A phenylalanine on one of the target's strands sits in the middle of this site, where a loop, a helix and a strand of the binder all meet it. The target is a dirigent protein 21-like sequence from Typha, possibly a single domain of that protein, and the binder is a 94-residue minibinder. Every structure and every change in binding described here comes from a predictive model, with nothing measured.

Target sequence: MYVIDDSLTDGPSPTSAVVGRAQGFYMFASLKDSALLVNMNVVLTEGKYNGSTLAILGWDPILSPVRELSVVGGSGLFRMARGYVIWKTYLFNITTGDAVLELDVYAMQVKKCSVSN

Starting binder: SIWLSLKDLQPLAAAFLPQLPRILRRIRRRRRRGDRGDDTRFRIRESRDPDGDELEIELSIEVKDGDREYEQKFIFNPPNEEGKKLVERLKKYQ

Co-folded model of the target and the binder:
């Protein structure tokens, strides 16, 4: 089990602006293939979403170019959120073990009351 | 889109590296068959740090899957001699 505690940015460059933080873990979830179980919170730190979170859980077969993970919840402005994340490896440095991933997050709120904020 | 920078993926790198020849053979085989809607290719670029003794190797895989196009980059920074051997091995799959 390996810790995730890393910056989320608005671009792939090291100089890109930080927009949040991903905190959680991943672990190998396959005996045969290089596949991970990823469980993390996306914590937003900029703009009107500051302090809100999305809960991400999913299967990550790293050899596939495009993977889909689930938004299983959230907090703050994303309370009761559901959705998915398109998860792509942008760059992986095999020597250093550093990677940059592109995430496209699609989240929606399930409403059960007459008032929403 | 947002981008996530991950660290300390050495265990994953170690699992990935042995699978690379199989991935490249699969790309070459699919290109030779001309599979419908799939035109995945790869390129190898090498550069040398003028002040260092390492070779930087960038393996770029351009993936086409129907209407989708992606590019993934894999970086290796081996010592020069090991790097030249790695480049030669990778080129055999082109």
């Amino acid at each position: 089990m390996y810790v995730i505690d890393d910056s989320l940015t608005d671009g792939p460059s090291p100089t890109s602006a930080v927009v949040g933080r991903a905190q959680g873990f991943y672990m190998f979830a396959s005996l045969k293939d290089s596949a991970l179980l990823v469980n993390m919170n996306v914590v937003l730190t900029e703009g009107k979403y500051n302090g809100s979170t999305l809960a991400i859980l999913g299967w990550d077969p790293i050899l596939s170019p495009v993977r889909e993970l689930s938004v299983v919840g959230g907090s703050g402005l994303f309370r009761m959120a559901r959705g998915y994340v398109i998860w792509k490896t942008y760059l992986f440095n095999i020597t250093t073990g550093d990677a940059v991933l592109e995430l496209d997050v699609y989240a929606m709120q399930v409403k059960k009351c007459s008032v929403s904020n | 889109s947002i981008w996530l920078s991950l660290k300390d993926l050495q265990p994953l790198a170690a699992a990935f590296l042995p699978q690379l020849p199989r991935i490249l053979r699969r790309i070459r085989r699919r290109r030779r068959r001309g599979d419908r809607g799939d035109d995945t290719r790869f390129r190898i670029r090498e550069s040398r740090d003028p002040d260092g003794d390492e070779l930087e190797i960038e393996l770029s895989i351009e993936v086409k899957d129907g209407d989708r196009e992606y590019e993934q980059k894999f970086i290796f920074n081996p010592p020069n001699e090991e790097g030249k051997k790695l480049v030669e091995r990778l080129k055999k799959y082109q």

That phenylalanine is target F92. In the starting complex, the binder's fourth strand pairs with the target backbone from Y90 to I94, while its first strand pairs with target T9, A99, L101 and L103. The binder's first helix covers target L36, I62, L63, F92 and I94. Each round mutates the parent, meaning the best design so far, and is compared with it.

## Round 1: A15K and Q72L

Binder A15, in the first helix, only grazes target S34, and Q72, in the fourth strand, rests on target P65. With lysine and leucine in their places, predicted binding is weaker, and the parent stays.

K15 reaches target F28, and L72 touches target T89 as well as P65. However, binder A13 loses target F92 and binder Q19 loses target L63. The helix may sit less well, though either mutation could be responsible.

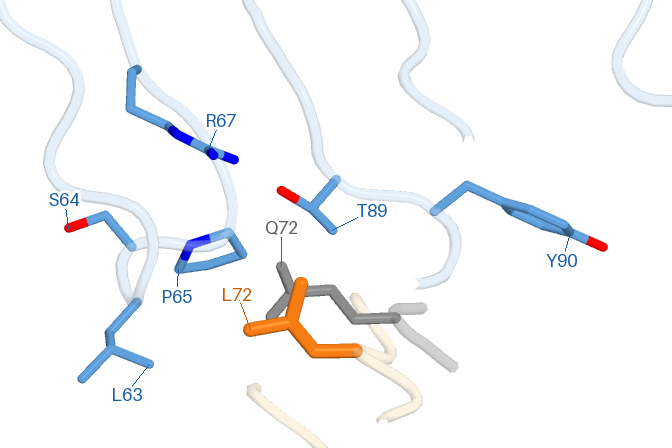
Q72L near target L63, P65, T89 and Y90, with the old side chain in gray, the new one in orange and target residues in blue. Dashes in these pictures mark polar contacts in a single prediction; the text counts only contacts that most of the models share.

## Round 2: E71F

Binder E71, in the fourth strand, lies at the fringe of target T89 and Y90. Phenylalanine here makes a far poorer predicted binder and is dropped.

The model finds no reliable placement for this variant. Since the glutamate hardly touches the target, its contacts do not explain the loss.

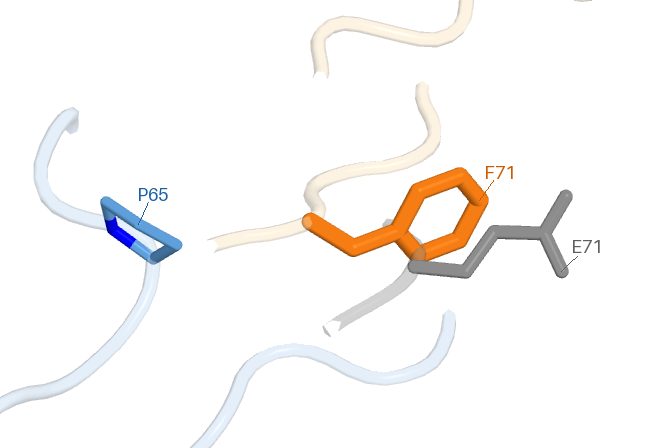
E71F, shown with target P65.

## Round 3: L4E and L9F

Binder L4, in the first strand, fills a mostly hydrophobic pocket formed by target D6, L8, A22, M40, L101 and L103. Binder L9, in the following loop, lies against target Y26, F92 and G97. Predicted binding is much weaker with the two mutations, so neither is kept.

No dependable complex emerges. Burying a carboxylate among nonpolar side chains and beside target D6 is probably costly, but the larger ring at position 9 could also contribute.

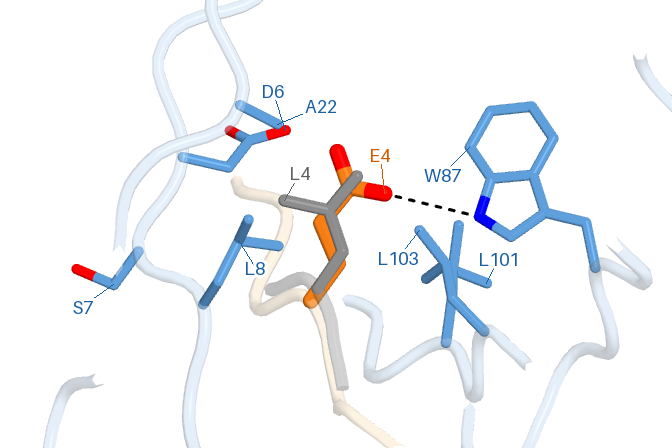
L4E among target D6, L8, A22, W87, L101 and L103.

## Round 4: L4I and A13R

Here the pocket leucine becomes isoleucine, and binder A13, which sits against target F92 and I94 from the first helix, becomes arginine. The result is a poorer predicted binder, and the parent stands.

I4 keeps its backbone bond to target L101 but no longer packs against target D6, A22 or L101. R13 hydrogen-bonds to the backbone of target I94 and gives up F92. Branching near the backbone may suit the pocket less, and arginine may be too long for the alanine's place; the pair cannot separate these effects.

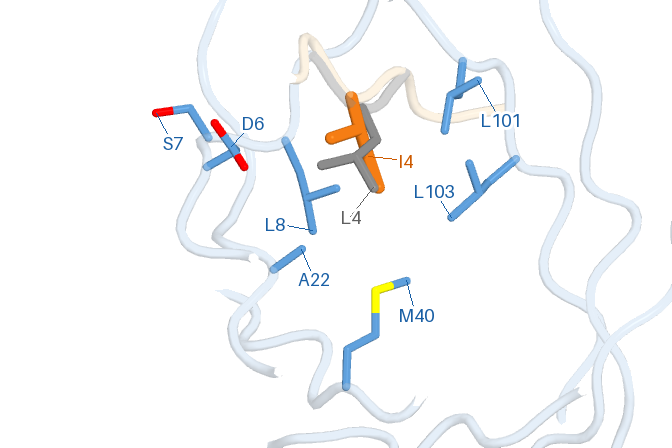
L4I with target D6, L8, A22, M40, L101 and L103.

## Round 5: I2V

Binder I2, near the start of the first strand, touches target L8 and L103 and pairs with the L103 backbone. Shortening it to valine leaves predicted binding essentially unchanged, and isoleucine is retained.

V2 makes the same contacts, which suggests that the extra carbon of isoleucine adds little.

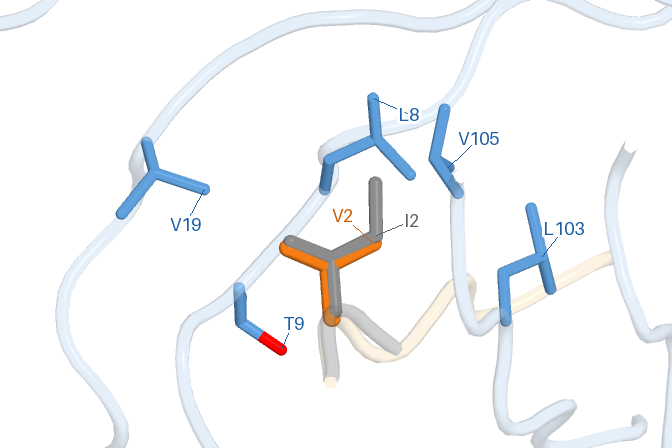
I2V beside target L8, T9, V19, L103 and V105.

## Round 6: L4F and L9M

Phenylalanine replaces binder L4 in the pocket by target L8 and L101, and methionine replaces binder L9 against target Y26 and F92. Predicted binding is about level with the parent, which stays in place.

F4 keeps all the leucine's contacts and adds target W87, while M9 reproduces those of L9. Both positions seem to accept another nonpolar side chain, although touching more of the pocket brings no evident benefit in this pair.

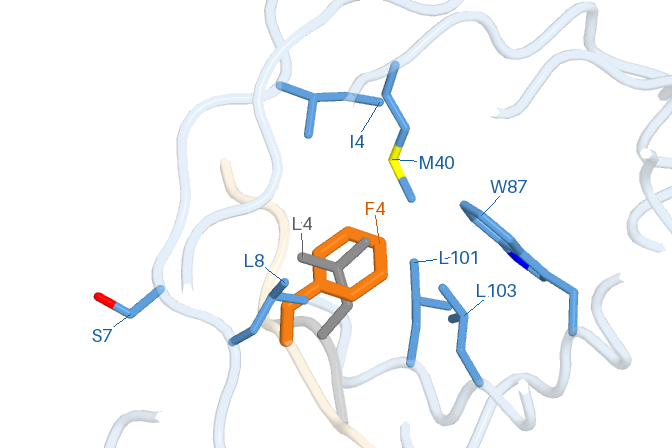
L4F among target I4, L8, M40, W87, L101 and L103.

## Round 7: W3N and I75F

Binder W3 pairs with the backbone of target T9 and spreads its ring across target D10, G11, P12, V100 and E102. Binder I75, in the fourth strand, lies on target L91 and N93 and makes backbone bonds to F92 and I94. Together the mutations give far weaker predicted binding and are discarded.

The variant's position on the target is uncertain. Asparagine cannot cover the surface that tryptophan does, a plausible cause, but both pairing strands change at once.

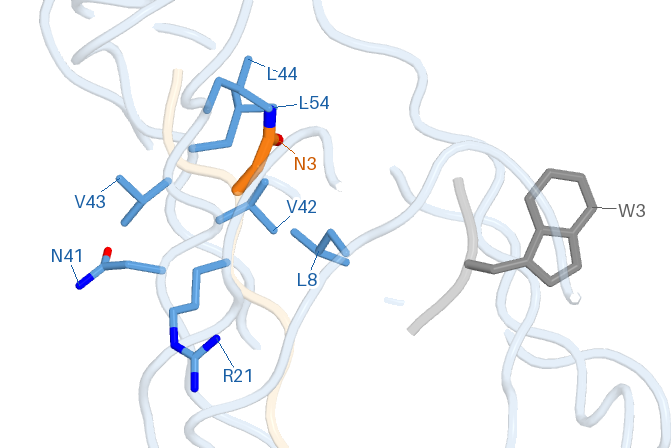
W3N, with the variant laid onto the earlier design's pose, shown with target L8, R21, N41, V42, V43, L44 and L54.

## Round 8: L4K and S5R

Binder L4, in its hydrophobic pocket, becomes lysine. Its neighbor S5, which only brushes target D6, S7, A99 and V100, becomes arginine. This is a poorer predicted binder, and the parent is unchanged.

Again the model cannot settle on a complex. Charges of both signs have now accompanied a loss at position 4, consistent with a pocket that prefers nonpolar groups, though neither was tried alone.

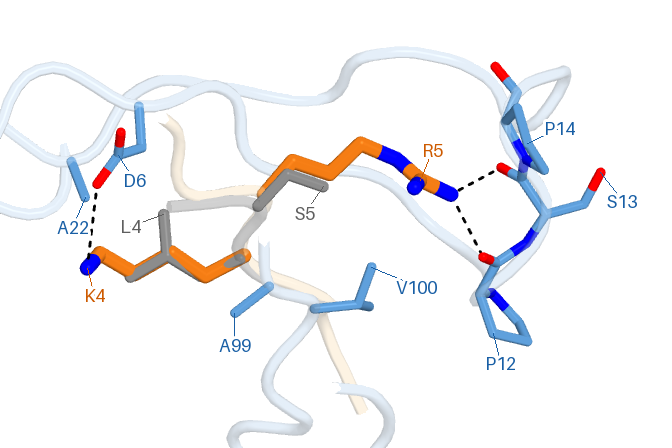
L4K and S5R near target D6, P12, S13, P14, A22, A99 and V100.

## Round 9: Q72F and I75F

Two residues of the binder's fourth strand become phenylalanine: Q72, which touches target P65, and I75, which covers target L91 and N93. Predicted binding is much weaker, and the pair is set aside.

There is no trustworthy structure to inspect. I75F features in two large losses, so a ring may fit badly here, but its partner mutation could account for each.

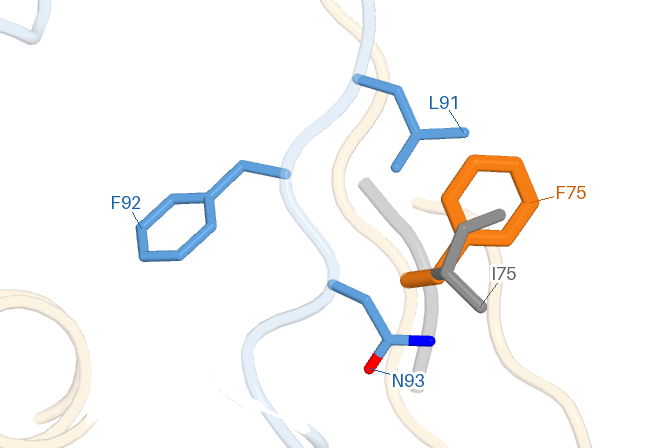
I75F against target L91, F92 and N93.

## Round 10: S5Q and K7Q

Binder S5 has only glancing contact with target D6, S7, A99 and V100, and binder K7, in the loop after it, barely reaches target D6, G97 and D98. With glutamine at both, predicted binding is stronger, and this design becomes the parent.

Q5 pairs with the backbone of target S7, hydrogen-bonds to target T9 and the backbone of P12 and S13, and packs against V100. Q7 bonds through its backbone to target D6. Binder L4 meanwhile loses touch with target M40 and L103. Glutamine's reach and its ability to both donate and accept hydrogen bonds probably suit the polar loop beside position 5, although the gain belongs to the pair.

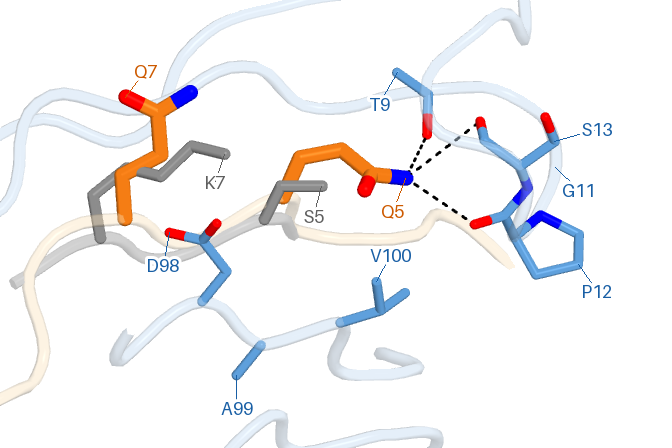
S5Q and K7Q with target T9, G11, P12, S13, D98, A99 and V100.

## Round 11: I75S

Binder I75, lying over target L91 and N93, is now changed alone, to serine. The variant is a poorer predicted binder, so isoleucine stays.

S75 preserves the backbone bonds to target F92 and I94 and adds a hydrogen bond to N93, but loses L91. The new bond apparently does not repay the lost nonpolar cover, and serine is also less inclined to form a strand.

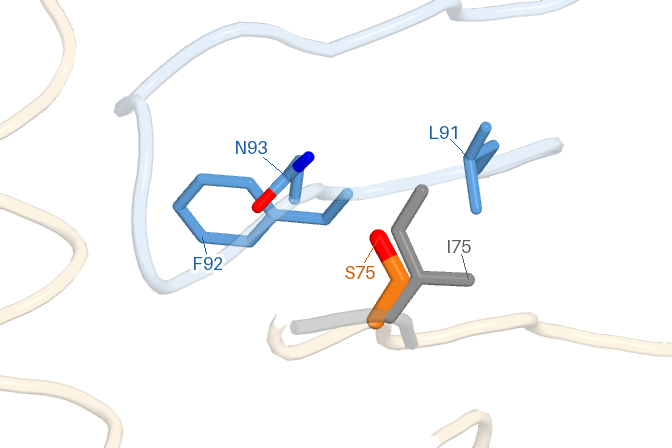
I75S beside target L91, F92 and N93.

## Round 12: N80F

Binder N80, in the second helix, scarcely touches target T95. Replacing it with phenylalanine gives stronger predicted binding, and the mutation is carried forward.

F80 itself has no persistent contact with the target. Nearby, binder N77 regains packing against target T95 while losing a backbone bond to N93, and binder P78 lets go of T95. These shifts do not explain the gain, which may arise within the binder.

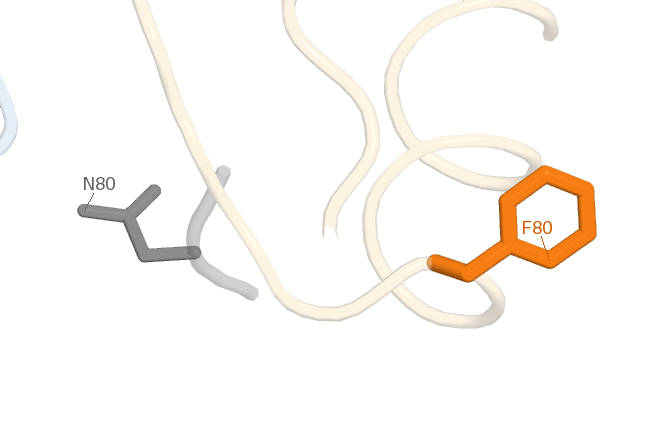
N80F, with the old binder laid onto the new pose and no target residue close enough to draw.

## Round 13: L4Y

In the current parent, binder L4 touches target D6, L8, A22 and L101. Tyrosine in its place makes a much poorer predicted binder and is not adopted.

Y4 hydrogen-bonds to target D6 and additionally reaches M40, W87 and L103. Yet binder L6 loses target D6, and binder D8 loses its backbone bond to target G97. Phenylalanine was tolerated in round 6, albeit in another parent and alongside L9M, so the hydroxyl is the likelier problem. Accommodating it may displace the strand and the following loop.

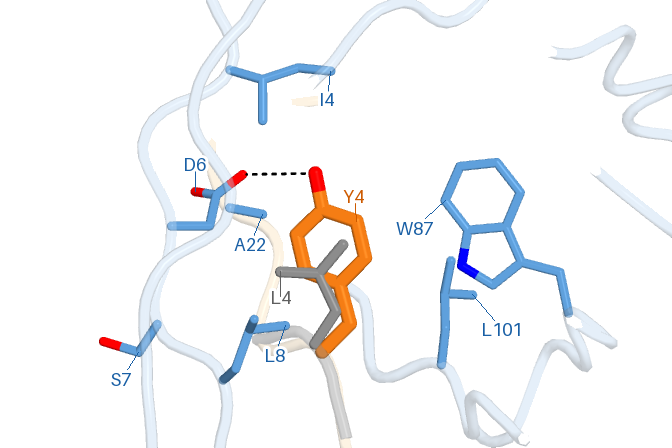
L4Y among target I4, D6, L8, A22, W87 and L101.

## Round 14: K73L

Binder K73, in the fourth strand, makes backbone bonds to target Y90 and F92 and lies along L91. Leucine produces no appreciable change in predicted binding, and the parent keeps its lysine.

L73 holds the same contacts. The position seems to contribute through its backbone and the nonpolar part of its side chain, with little role for the charge.

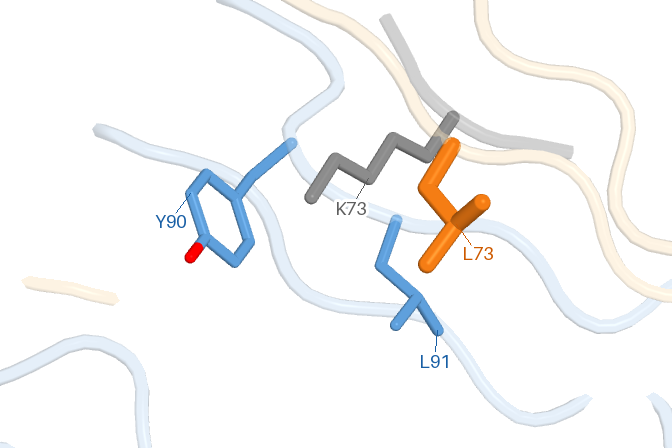
K73L next to target Y90 and L91.

## Round 15: D8L

Binder D8, in the loop between the first strand and first helix, forms a backbone bond with target G97. With leucine, predicted binding is far weaker, so aspartate remains.

L8 of the binder only skims target G97 and D98, and the bond is gone, as it was in round 13. Aspartate often stabilizes turns, and here it may hold the loop in the shape that meets the target.

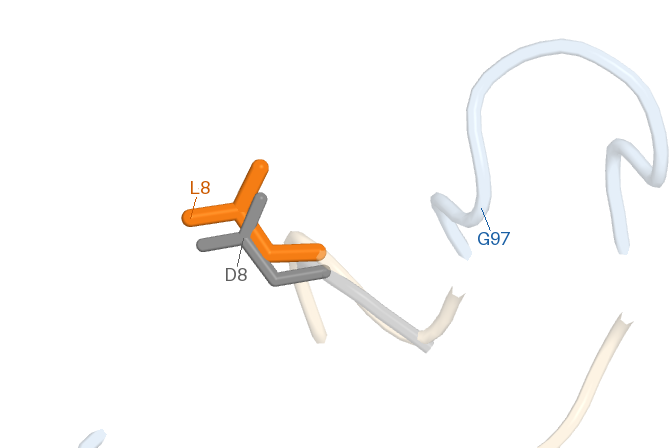
D8L near target G97.

## Round 16: Q7D and A13Q

Binder Q7 bonds through its backbone to target D6, and binder A13 sits against target F92 and I94. Aspartate and glutamine at these positions yield a far poorer predicted binder, and both are dropped.

D7 places a negative charge close to target D6, which is likely repulsive. Q13 keeps target I94 but loses F92, as arginine did in round 4. Either change could drive the loss.

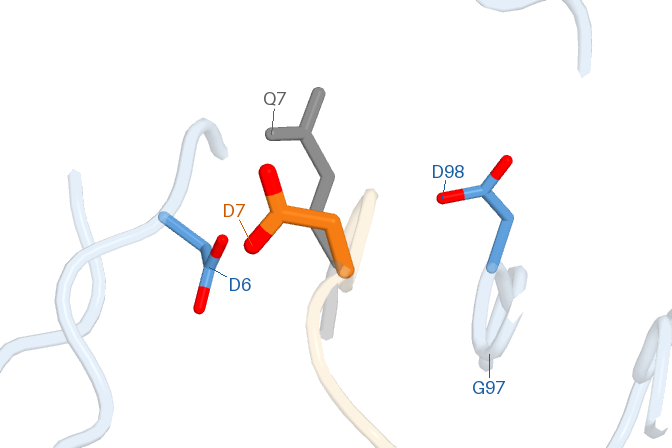
Q7D with target D6, G97 and D98.

## Round 17: E71R and P78E

In the binder's fourth strand, E71 lies at the edge of target T89 and Y90, and P78 has no lasting target contact. Predicted binding is stronger with the pair, which passes into the parent.

R71 still hardly touches target T89 and Y90, and E78 only grazes target T95, so direct contacts offer no explanation. Given the large loss with E71F, simply removing the glutamate seems insufficient. A polar residue at 71 or the replacement of proline may help the binder's own strand.

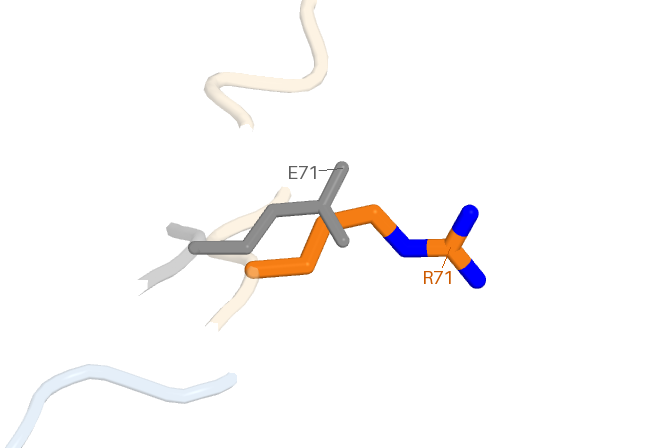
E71R, with no target residue close enough to draw.

## What the target wants

The best design comes from round 17 and carries S5Q, K7Q, E71R, P78E and N80F. Its predicted binding is far stronger than the starting design's, and its interface is modelled with confidence.

Final binder: SIWLQLQDLQPLAAAFLPQLPRILRRIRRRRRRGDRGDDTRFRIRESRDPDGDELEIELSIEVKDGDREYRQKFIFNEPFEEGKKLVERLKKYQ

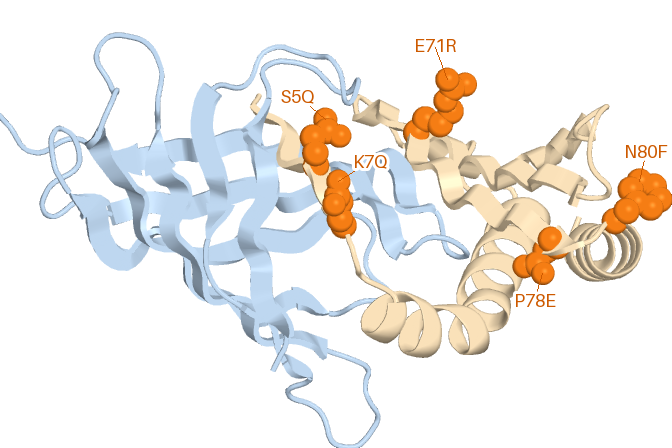
The whole final complex, with the target in pale blue, the binder in pale orange and side chains that differ from the start as orange spheres.

The predictions favor two binder strands paired with the target backbone, with nonpolar residues between them gathered around target F92 and I94. In the first strand, they favor isoleucine or valine at 2 and a nonpolar pocket residue at 4, either leucine or, alongside L9M, phenylalanine. W3 appears worth keeping for its broad cover, though it was never changed alone. Glutamines at 5 and 7 are favored together, followed by aspartate at 8, leucine or methionine at 9, and probably a small alanine at 13.

In the fourth strand, the predictions favor isoleucine at 75 over target L91, while 73 accepts lysine or leucine. F80 and the R71 and E78 pair help for reasons the contacts leave open.

The clearest things to avoid are tyrosine at binder position 4, leucine at 8, phenylalanine at 71 and serine at 75. With less certainty, because they came in pairs, the predictions also disfavor a charge or isoleucine at 4, an acid at 7 beside target D6, long polar side chains at 13, and phenylalanine at 75.